# Tuning a nanobody against a PepSY-like protein

The target is a putative beta-lactamase-inhibitor-like PepSY-like domain-containing protein from Bacteroidota, or possibly one domain of it.

Target sequence: MTVIIANALCMGLFAQEKEGKSITPPDNVRAAFKKTFTGVSKVKWEKEGNDYEVNFVQQKKEMSAVFDSKGTWKETEEEIAVASLPAAAASYVKSHYNSTKIKEVAKITKAGGVVNYEAEVNKTDVIFDAQGNFIKEEKDSD

Starting nanobody (VHH): DVQLVESGGGLVQPGGSLRLSCAASESLSNFNVMAWYRQGPGEQRELVAVINGEDSASYADSVKGRFTISRDNAKNMVYLLMSNLRPEDTAVYYCNRIFNGPWGQGTQVTVSS

Predicted starting complex, target first:
Amino acid sequence: MTVIIANALCMGLFAQEKEGKSITPPDNVRAAFKKTFTGVSKVKWEKEGNDYEVNFVQQKKEMSAVFDSKGTWKETEEEIAVASLPAAAASYVKSHYNSTKIKEVAKITKAGGVVNYEAEVNKTDVIFDAQGNFIKEEKDSD
Amino acid sequence: DVQLVESGGGLVQPGGSLRLSCAASESLSNFNVMAWYRQGPGEQRELVAVINGEDSASYADSVKGRFTISRDNAKNMVYLLMSNLRPEDTAVYYCNRIFNGPWGQGTQVTVSS
Repeated sequence: MTVIIANALCMGLFAQEKEGKSITPPDNVRAAFKKTFTGVSKVKWEKEGNDYEVNFVQQKKEMSAVFDSKGTWKETEEEIAVASLPAAAASYVKSHYNSTKIKEVAKITKAGGVVNYEAEVNKTDVIFDAQGNFIKEEKDSD
Repeated sequence: DVQLVESGGGLVQPGGSLRLSCAASESLSNFNVMAWYRQGPGEQRELVAVINGEDSASYADSVKGRFTISRDNAKNMVYLLMSNLRPEDTAVYYCNRIFNGPWGQGTQVTVSS
């Protein structure tokens, strides 16, 4: 029996790394990131207003985090299973997006302990609070 | 892996105070963010306090003004000073690096009259 191991190009991850403009963050911000997250790969930095956003992979999950110019961690977004979206949020998507399938779900944890959920539906990010109540929608910018 | 050991919990009356301690097995200067979490009976673990770097602290609304997080890098300790405790603060409290690491055993805080 011939074992054929196809070299799967991670084009999805590499394509995401090519989205938006990559920047070099200040040394203190880069150092803060390295002290906050371990075991990371595919690191790409972007400017977000006066803050810095870093996109990366950790434990095979798509991740992003925001640091201010002093290296203070402000929030982290982590990819989670669609089934982990609060029921109220799932119901909102069903009724307001004609039952369009949710492509991705993320859990957003902010430094003050606030948790939000983000669901990507039809190239729109729909943001919910921890209980699944609608906050806002954002089109995929970048 | 970093070992984190929580202590200082106990039974306390409403309005009382406790100081929780978290001993780290390696230098805290290696970690930008340290945090306290809690998990009440039948509840999900929730973030209650964060210390960013040396002196930037933030708190969940439910504990703001009553809890104070601090760190002592010389002793490799993280603290949570809890005051004006309420029955709803009853939980197992955990110290951790944000977004990584295994959880310790935690320390039980029980607020009961």

The site centres on the target's Trp73, which all three of the binder's CDR loops touch. Around it lie target residues Lys35 and Thr36 on a helix, Gln58 on a strand, and Ala111 and Gly112 in a loop.

Numbering is sequential along each chain, without an antibody scheme. All structures and binding changes here come from computation, not experiment.

## Step 1: V33N

Problem: The binder's Val33, in CDR1, rests against target Trp73. Is complex formation favoured or disfavoured by V33N?

Solution: Strongly disfavoured, the prediction says. No reliable bound structure emerges, perhaps because a polar amide suits the aromatic ring less well than valine does.

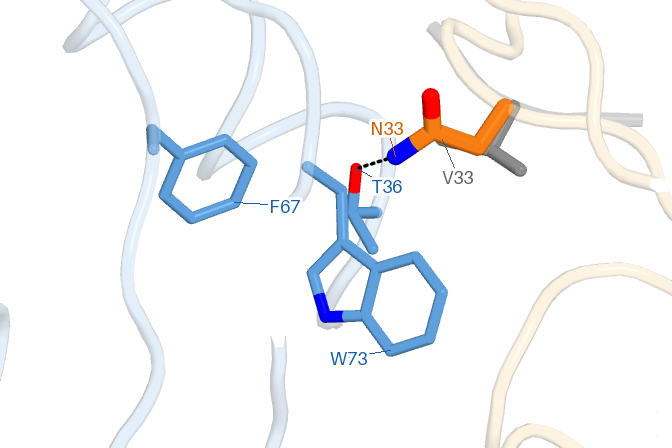
V33N near Thr36, Phe67 and Trp73, with the old side chain gray, the new one orange and target residues blue. Each close-up shows one of several predicted models, with close polar atoms joined by dashes; a bond that most other predictions lack is treated as absent in the text.

## Step 2: N52L

Problem: In CDR2, Asn52 touches the target's Thr72 and hydrogen-bonds to its Trp73 backbone. Is N52L neutral for binding?

Solution: No, it's predicted to be very detrimental. The binder's placement becomes uncertain, plausibly because leucine's side chain cannot supply that hydrogen bond.

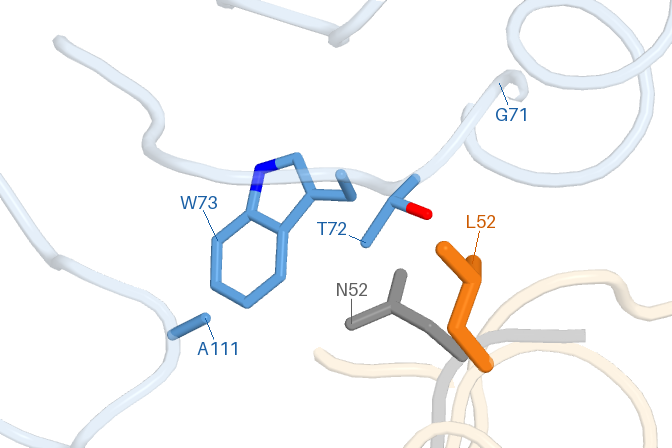
N52L overlaid on the earlier pose, beside target Thr72 and Trp73.

## Step 3: N52L and F99P

Problem: Binder Asn52 bonds to the target backbone, while CDR3's Phe99 contacts target Phe37, Trp73, Thr76 and Thr109. Would N52L with F99P make the binder better?

Solution: Probably not; it looks far worse, with no convincing complex. N52L is already damaging alone, so proline's share is unknown.

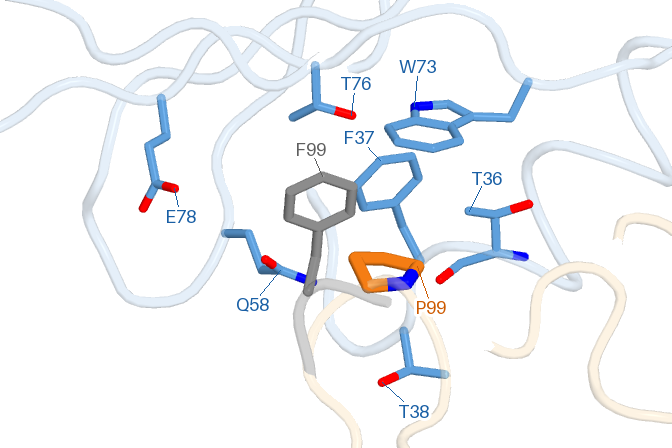
F99P overlaid on the earlier pose, near target Phe37, Trp73 and Thr76.

## Step 4: V50L and F99Q

Problem: CDR2's Val50 touches target Trp73, as does binder Phe99, which also meets target Phe37, Thr76 and Thr109. Do V50L and F99Q favour or disfavour complex formation?

Solution: They are predicted to favour it, and both enter the best design so far. Leu50 keeps target Trp73 and reaches Ala111. Gln99 retains target Phe37 and hydrogen-bonds to Gln58 and the Thr38 backbone. Binder Ile98 and Asn100 gain contacts with target Thr109 and Gln59, respectively. Fuller packing, new hydrogen bonds or both could be responsible.

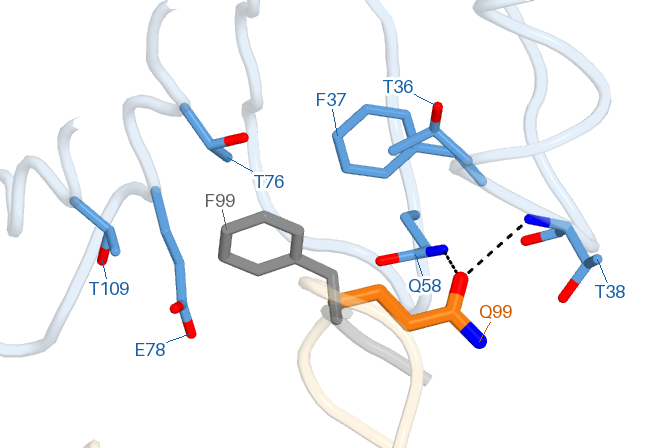
F99Q among target Phe37, Thr38 and Gln58.

## Step 5: N32D

Problem: CDR1's Asn32 lies against the target helix, pairing backbones with its Lys35 and hydrogen-bonding to its Thr36. Is N32D a neutral change?

Solution: No, predicted binding suffers badly, and no dependable pose appears. Aspartate has a similar shape, so its charge or the loss of the amide's hydrogen-bond donor is the likely cause.

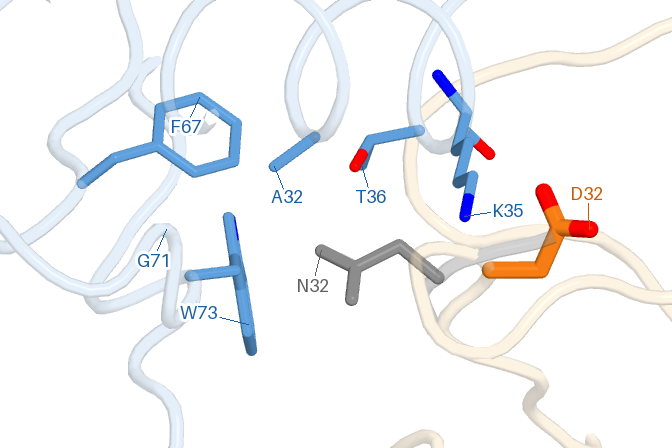
N32D overlaid on the earlier pose, by target Lys35 and Thr36.

## Step 6: L50P and S58N

Problem: In CDR2, Leu50 contacts target Trp73 and Ala111, while Ser58 bonds to the target's Ala111 backbone and touches Gly112. Would L50P with S58N improve the binder?

Solution: Probably not; it looks much worse. Pro50 keeps both partners, but Asn58 only leans on Ala111, and binder Asn52 loses its hydrogen bond. Proline may distort the strand, or asparagine may crowd the target loop.

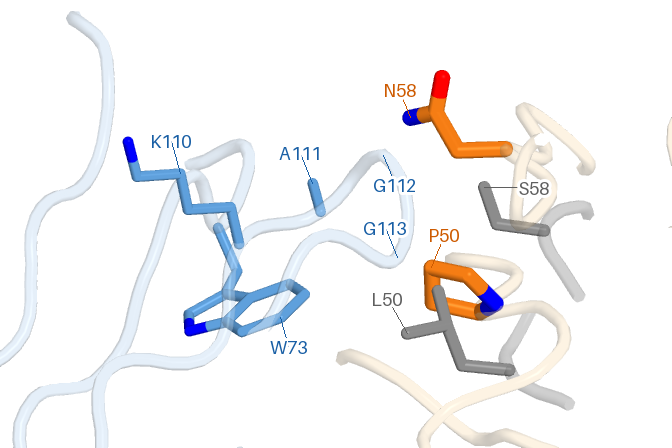
L50P and S58N facing target Trp73, Ala111 and Gly112.

## Step 7: G101D

Problem: CDR3's Gly101 only grazes target Gln59. Is association favoured or disfavoured by G101D?

Solution: Heavily disfavoured in the prediction, which settles on no clear pose. So faint a contact doesn't explain this, though the loop may need glycine's flexibility.

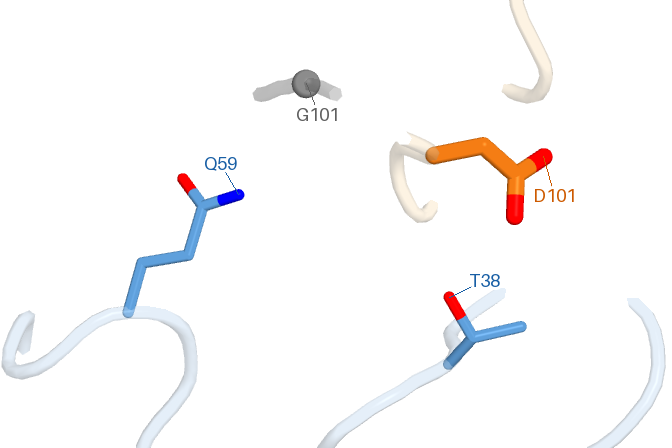
G101D overlaid on the earlier pose, near target Thr38 and Gln59.

## Step 8: I98L

Problem: CDR3's Ile98 sits against target Trp73 and Thr109. Is I98L neutral as far as binding goes?

Solution: No, it's computed to be highly detrimental, leaving no trustworthy complex. The two residues are isomers, which suggests that the position of the branch matters here.

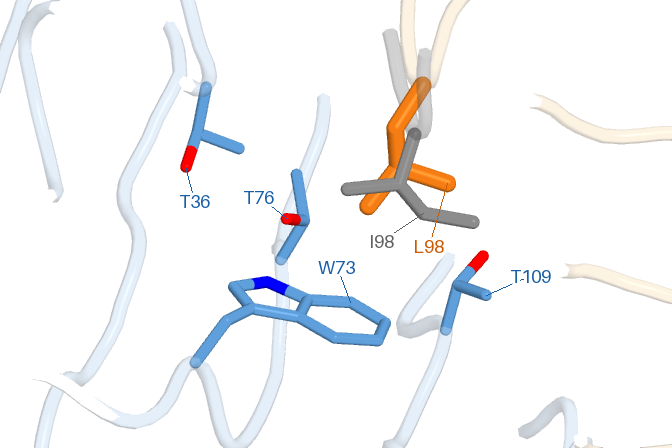
I98L beside target Trp73 and Thr109.

## Step 9: L50M

Problem: Binder Leu50 bridges target Trp73 and Ala111. Would L50M make the binder better?

Solution: Probably not; it looks far worse and cannot be placed reliably. Methionine is also hydrophobic, but its longer, floppier chain may fit less well than valine or leucine.

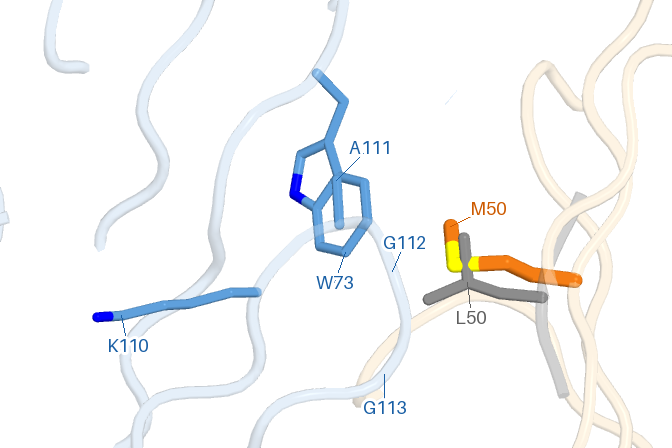
L50M near target Trp73 and Ala111.

## Step 10: N52K and Q99H

Problem: Binder Asn52 bonds to target Trp73, while binder Gln99 touches target Phe37 and bonds to Thr38 and Gln58. Is the complex favoured or disfavoured by N52K with Q99H?

Solution: Sharply disfavoured, by prediction, with no credible pose. Either substitution could break hydrogen bonds, and their effects can't be separated.

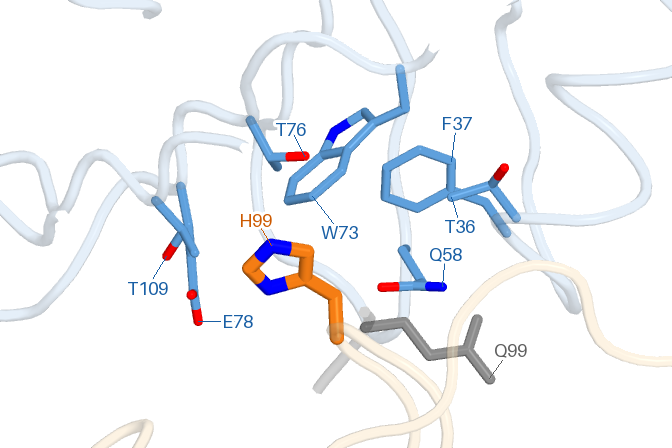
Q99H among target Phe37, Gln58 and Trp73.

## Step 11: S29D and N52L

Problem: The backbone of CDR1's Ser29 bonds to target Lys35, and binder Asn52 to the target's Trp73 backbone. Is S29D with N52L neutral?

Solution: No, the expected loss is large. The binder adopts a different pose, with Asp29's backbone bonding to target Gln59 and Leu52 against target Thr36, Phe37 and Trp73. These contacts apparently cannot replace the original ones.

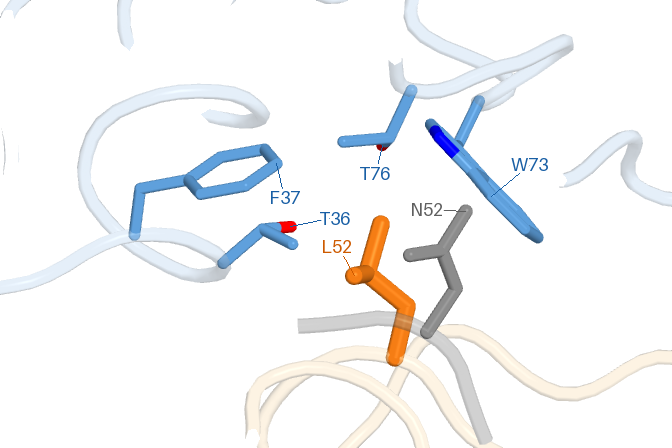
N52L near target Thr36, Phe37 and Trp73, with the old binder overlaid on the new pose.

## Step 12: F31S

Problem: CDR1's Phe31 just brushes target Lys35. Would F31S give a better binder?

Solution: Probably not; it looks much worse, with no well-defined complex. The contacts offer no explanation, but the ring might support CDR1's shape.

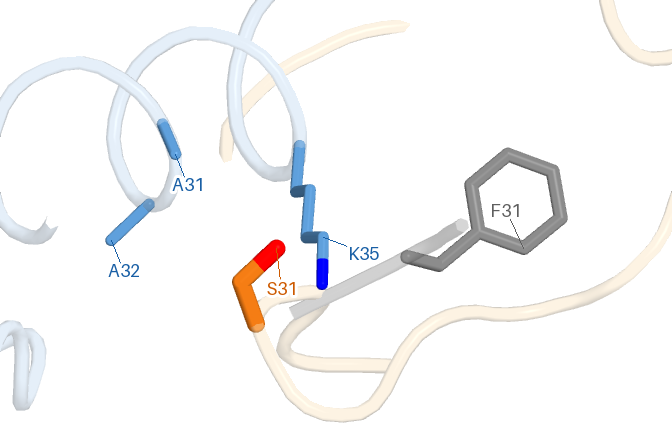
F31S overlaid on the earlier pose, by target Ala31, Ala32 and Lys35.

## Step 13: S58G

Problem: Binder Ser58 hydrogen-bonds to the target's Ala111 backbone and contacts Gly112. Is complex formation favoured or disfavoured by S58G?

Solution: Strongly favoured in the prediction, so S58G joins V50L and F99Q in the best design so far. Gly58 hardly touches the target, but its neighbour Tyr59 gains a backbone-to-backbone hydrogen bond with target Gly112. Removing the side chain probably lets the two backbones draw closer.

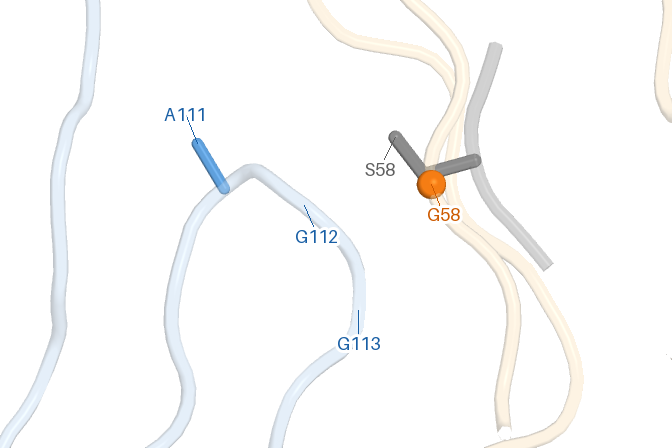
S58G beside target Ala111, Gly112 and Gly113.

## Step 14: V33I and G58S

Problem: Binder Val33 rests on target Trp73, and binder Gly58 skims target Ala111 through Gly113. Is V33I with G58S a neutral change?

Solution: No, it's predicted to be very detrimental. Ile33 still meets Trp73 and Ser58 contacts Gly112, but binder Leu47 and Leu50 lose target Val115 and Ala111, respectively, and binder Asn52 loses its hydrogen bond. Restoring serine may be explanation enough, leaving isoleucine's effect unclear.

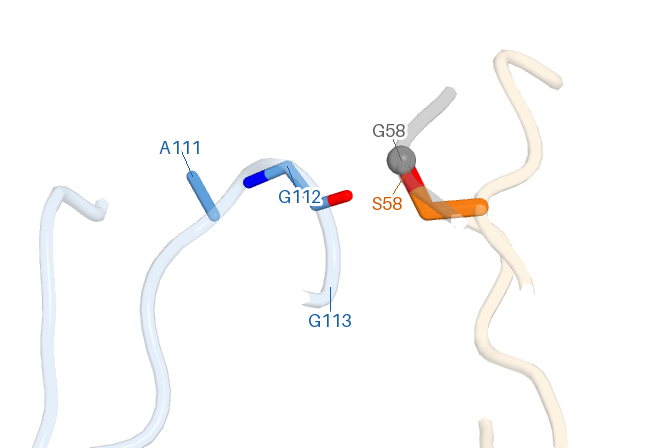
G58S beside target Ala111, Gly112 and Gly113.

## Step 15: N32D

Problem: With Gly58 in place, binder Asn32 still bonds to target Lys35 and Thr36. Would N32D make this binder better?

Solution: Probably not; it looks far worse and again lacks a reliable pose. The helix seems to prefer a neutral amide in either background.

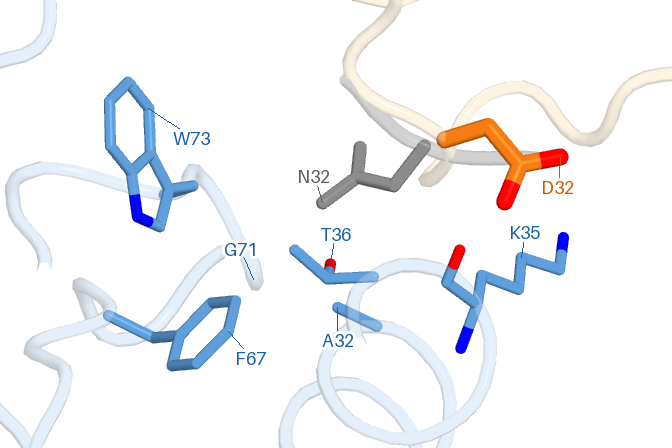
N32D overlaid on the earlier pose, near target Lys35, Thr36 and Trp73.

## Step 16: Q99S and N100H

Problem: In CDR3, Gln99 now hydrogen-bonds to target Thr38 and Gln58, and Asn100 to target Glu78. Is complex formation favoured or disfavoured by Q99S with N100H?

Solution: Neither; predicted formation is about the same, so neither substitution is kept. Both new residues make only glancing contact, and binder Gln44 stops packing against target Ser84. New packing of binder Asn52 on target Trp73, and binder Ile98 on target Phe37, may compensate.

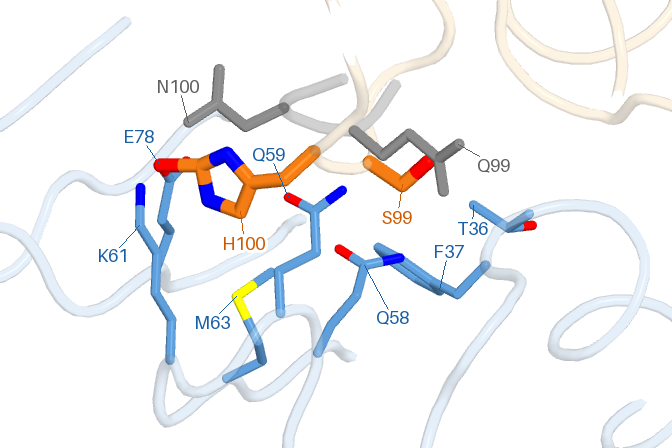
Q99S and N100H near target Phe37, Gln58 and Glu78.

## What the target wants

The best design overall carries V50L, S58G and F99Q. It is predicted to bind far better than the start, with a confidently modelled interface.

Final sequence: DVQLVESGGGLVQPGGSLRLSCAASESLSNFNVMAWYRQGPGEQRELVALINGEDSAGYADSVKGRFTISRDNAKNMVYLLMSNLRPEDTAVYYCNRIQNGPWGQGTQVTVSS

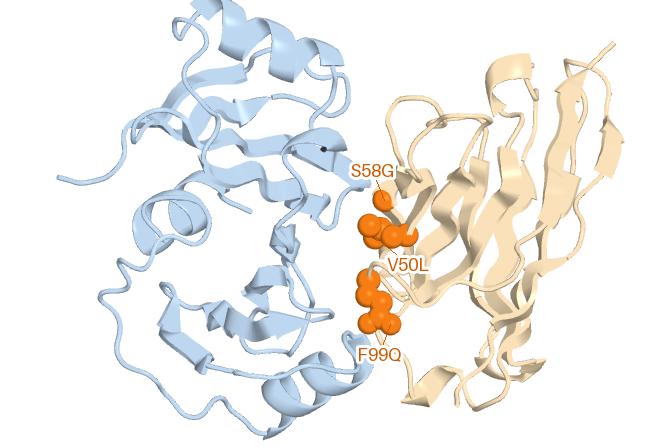
The final complex, with the target pale blue, the binder pale orange and the side chains changed from the start as orange spheres.

The predictions favour branched hydrophobic side chains around target Trp73, supplied by binder Val33, Leu50 and Ile98. They also favour neutral amides at binder positions 32 and 52, bonding to target Thr36 and the Trp73 backbone. Glycine at binder position 58 gives the clearest gain, apparently by letting Tyr59 pair with the target loop. Binder positions 99 and 100 look more forgiving, accepting a different polar pair.

In the binder, the predictions argue against aspartate at 32 or 101, asparagine at 33, leucine at 52 and serine at 31. Even I98L and L50M fare badly, so near target Trp73, shape appears to matter alongside hydrophobicity.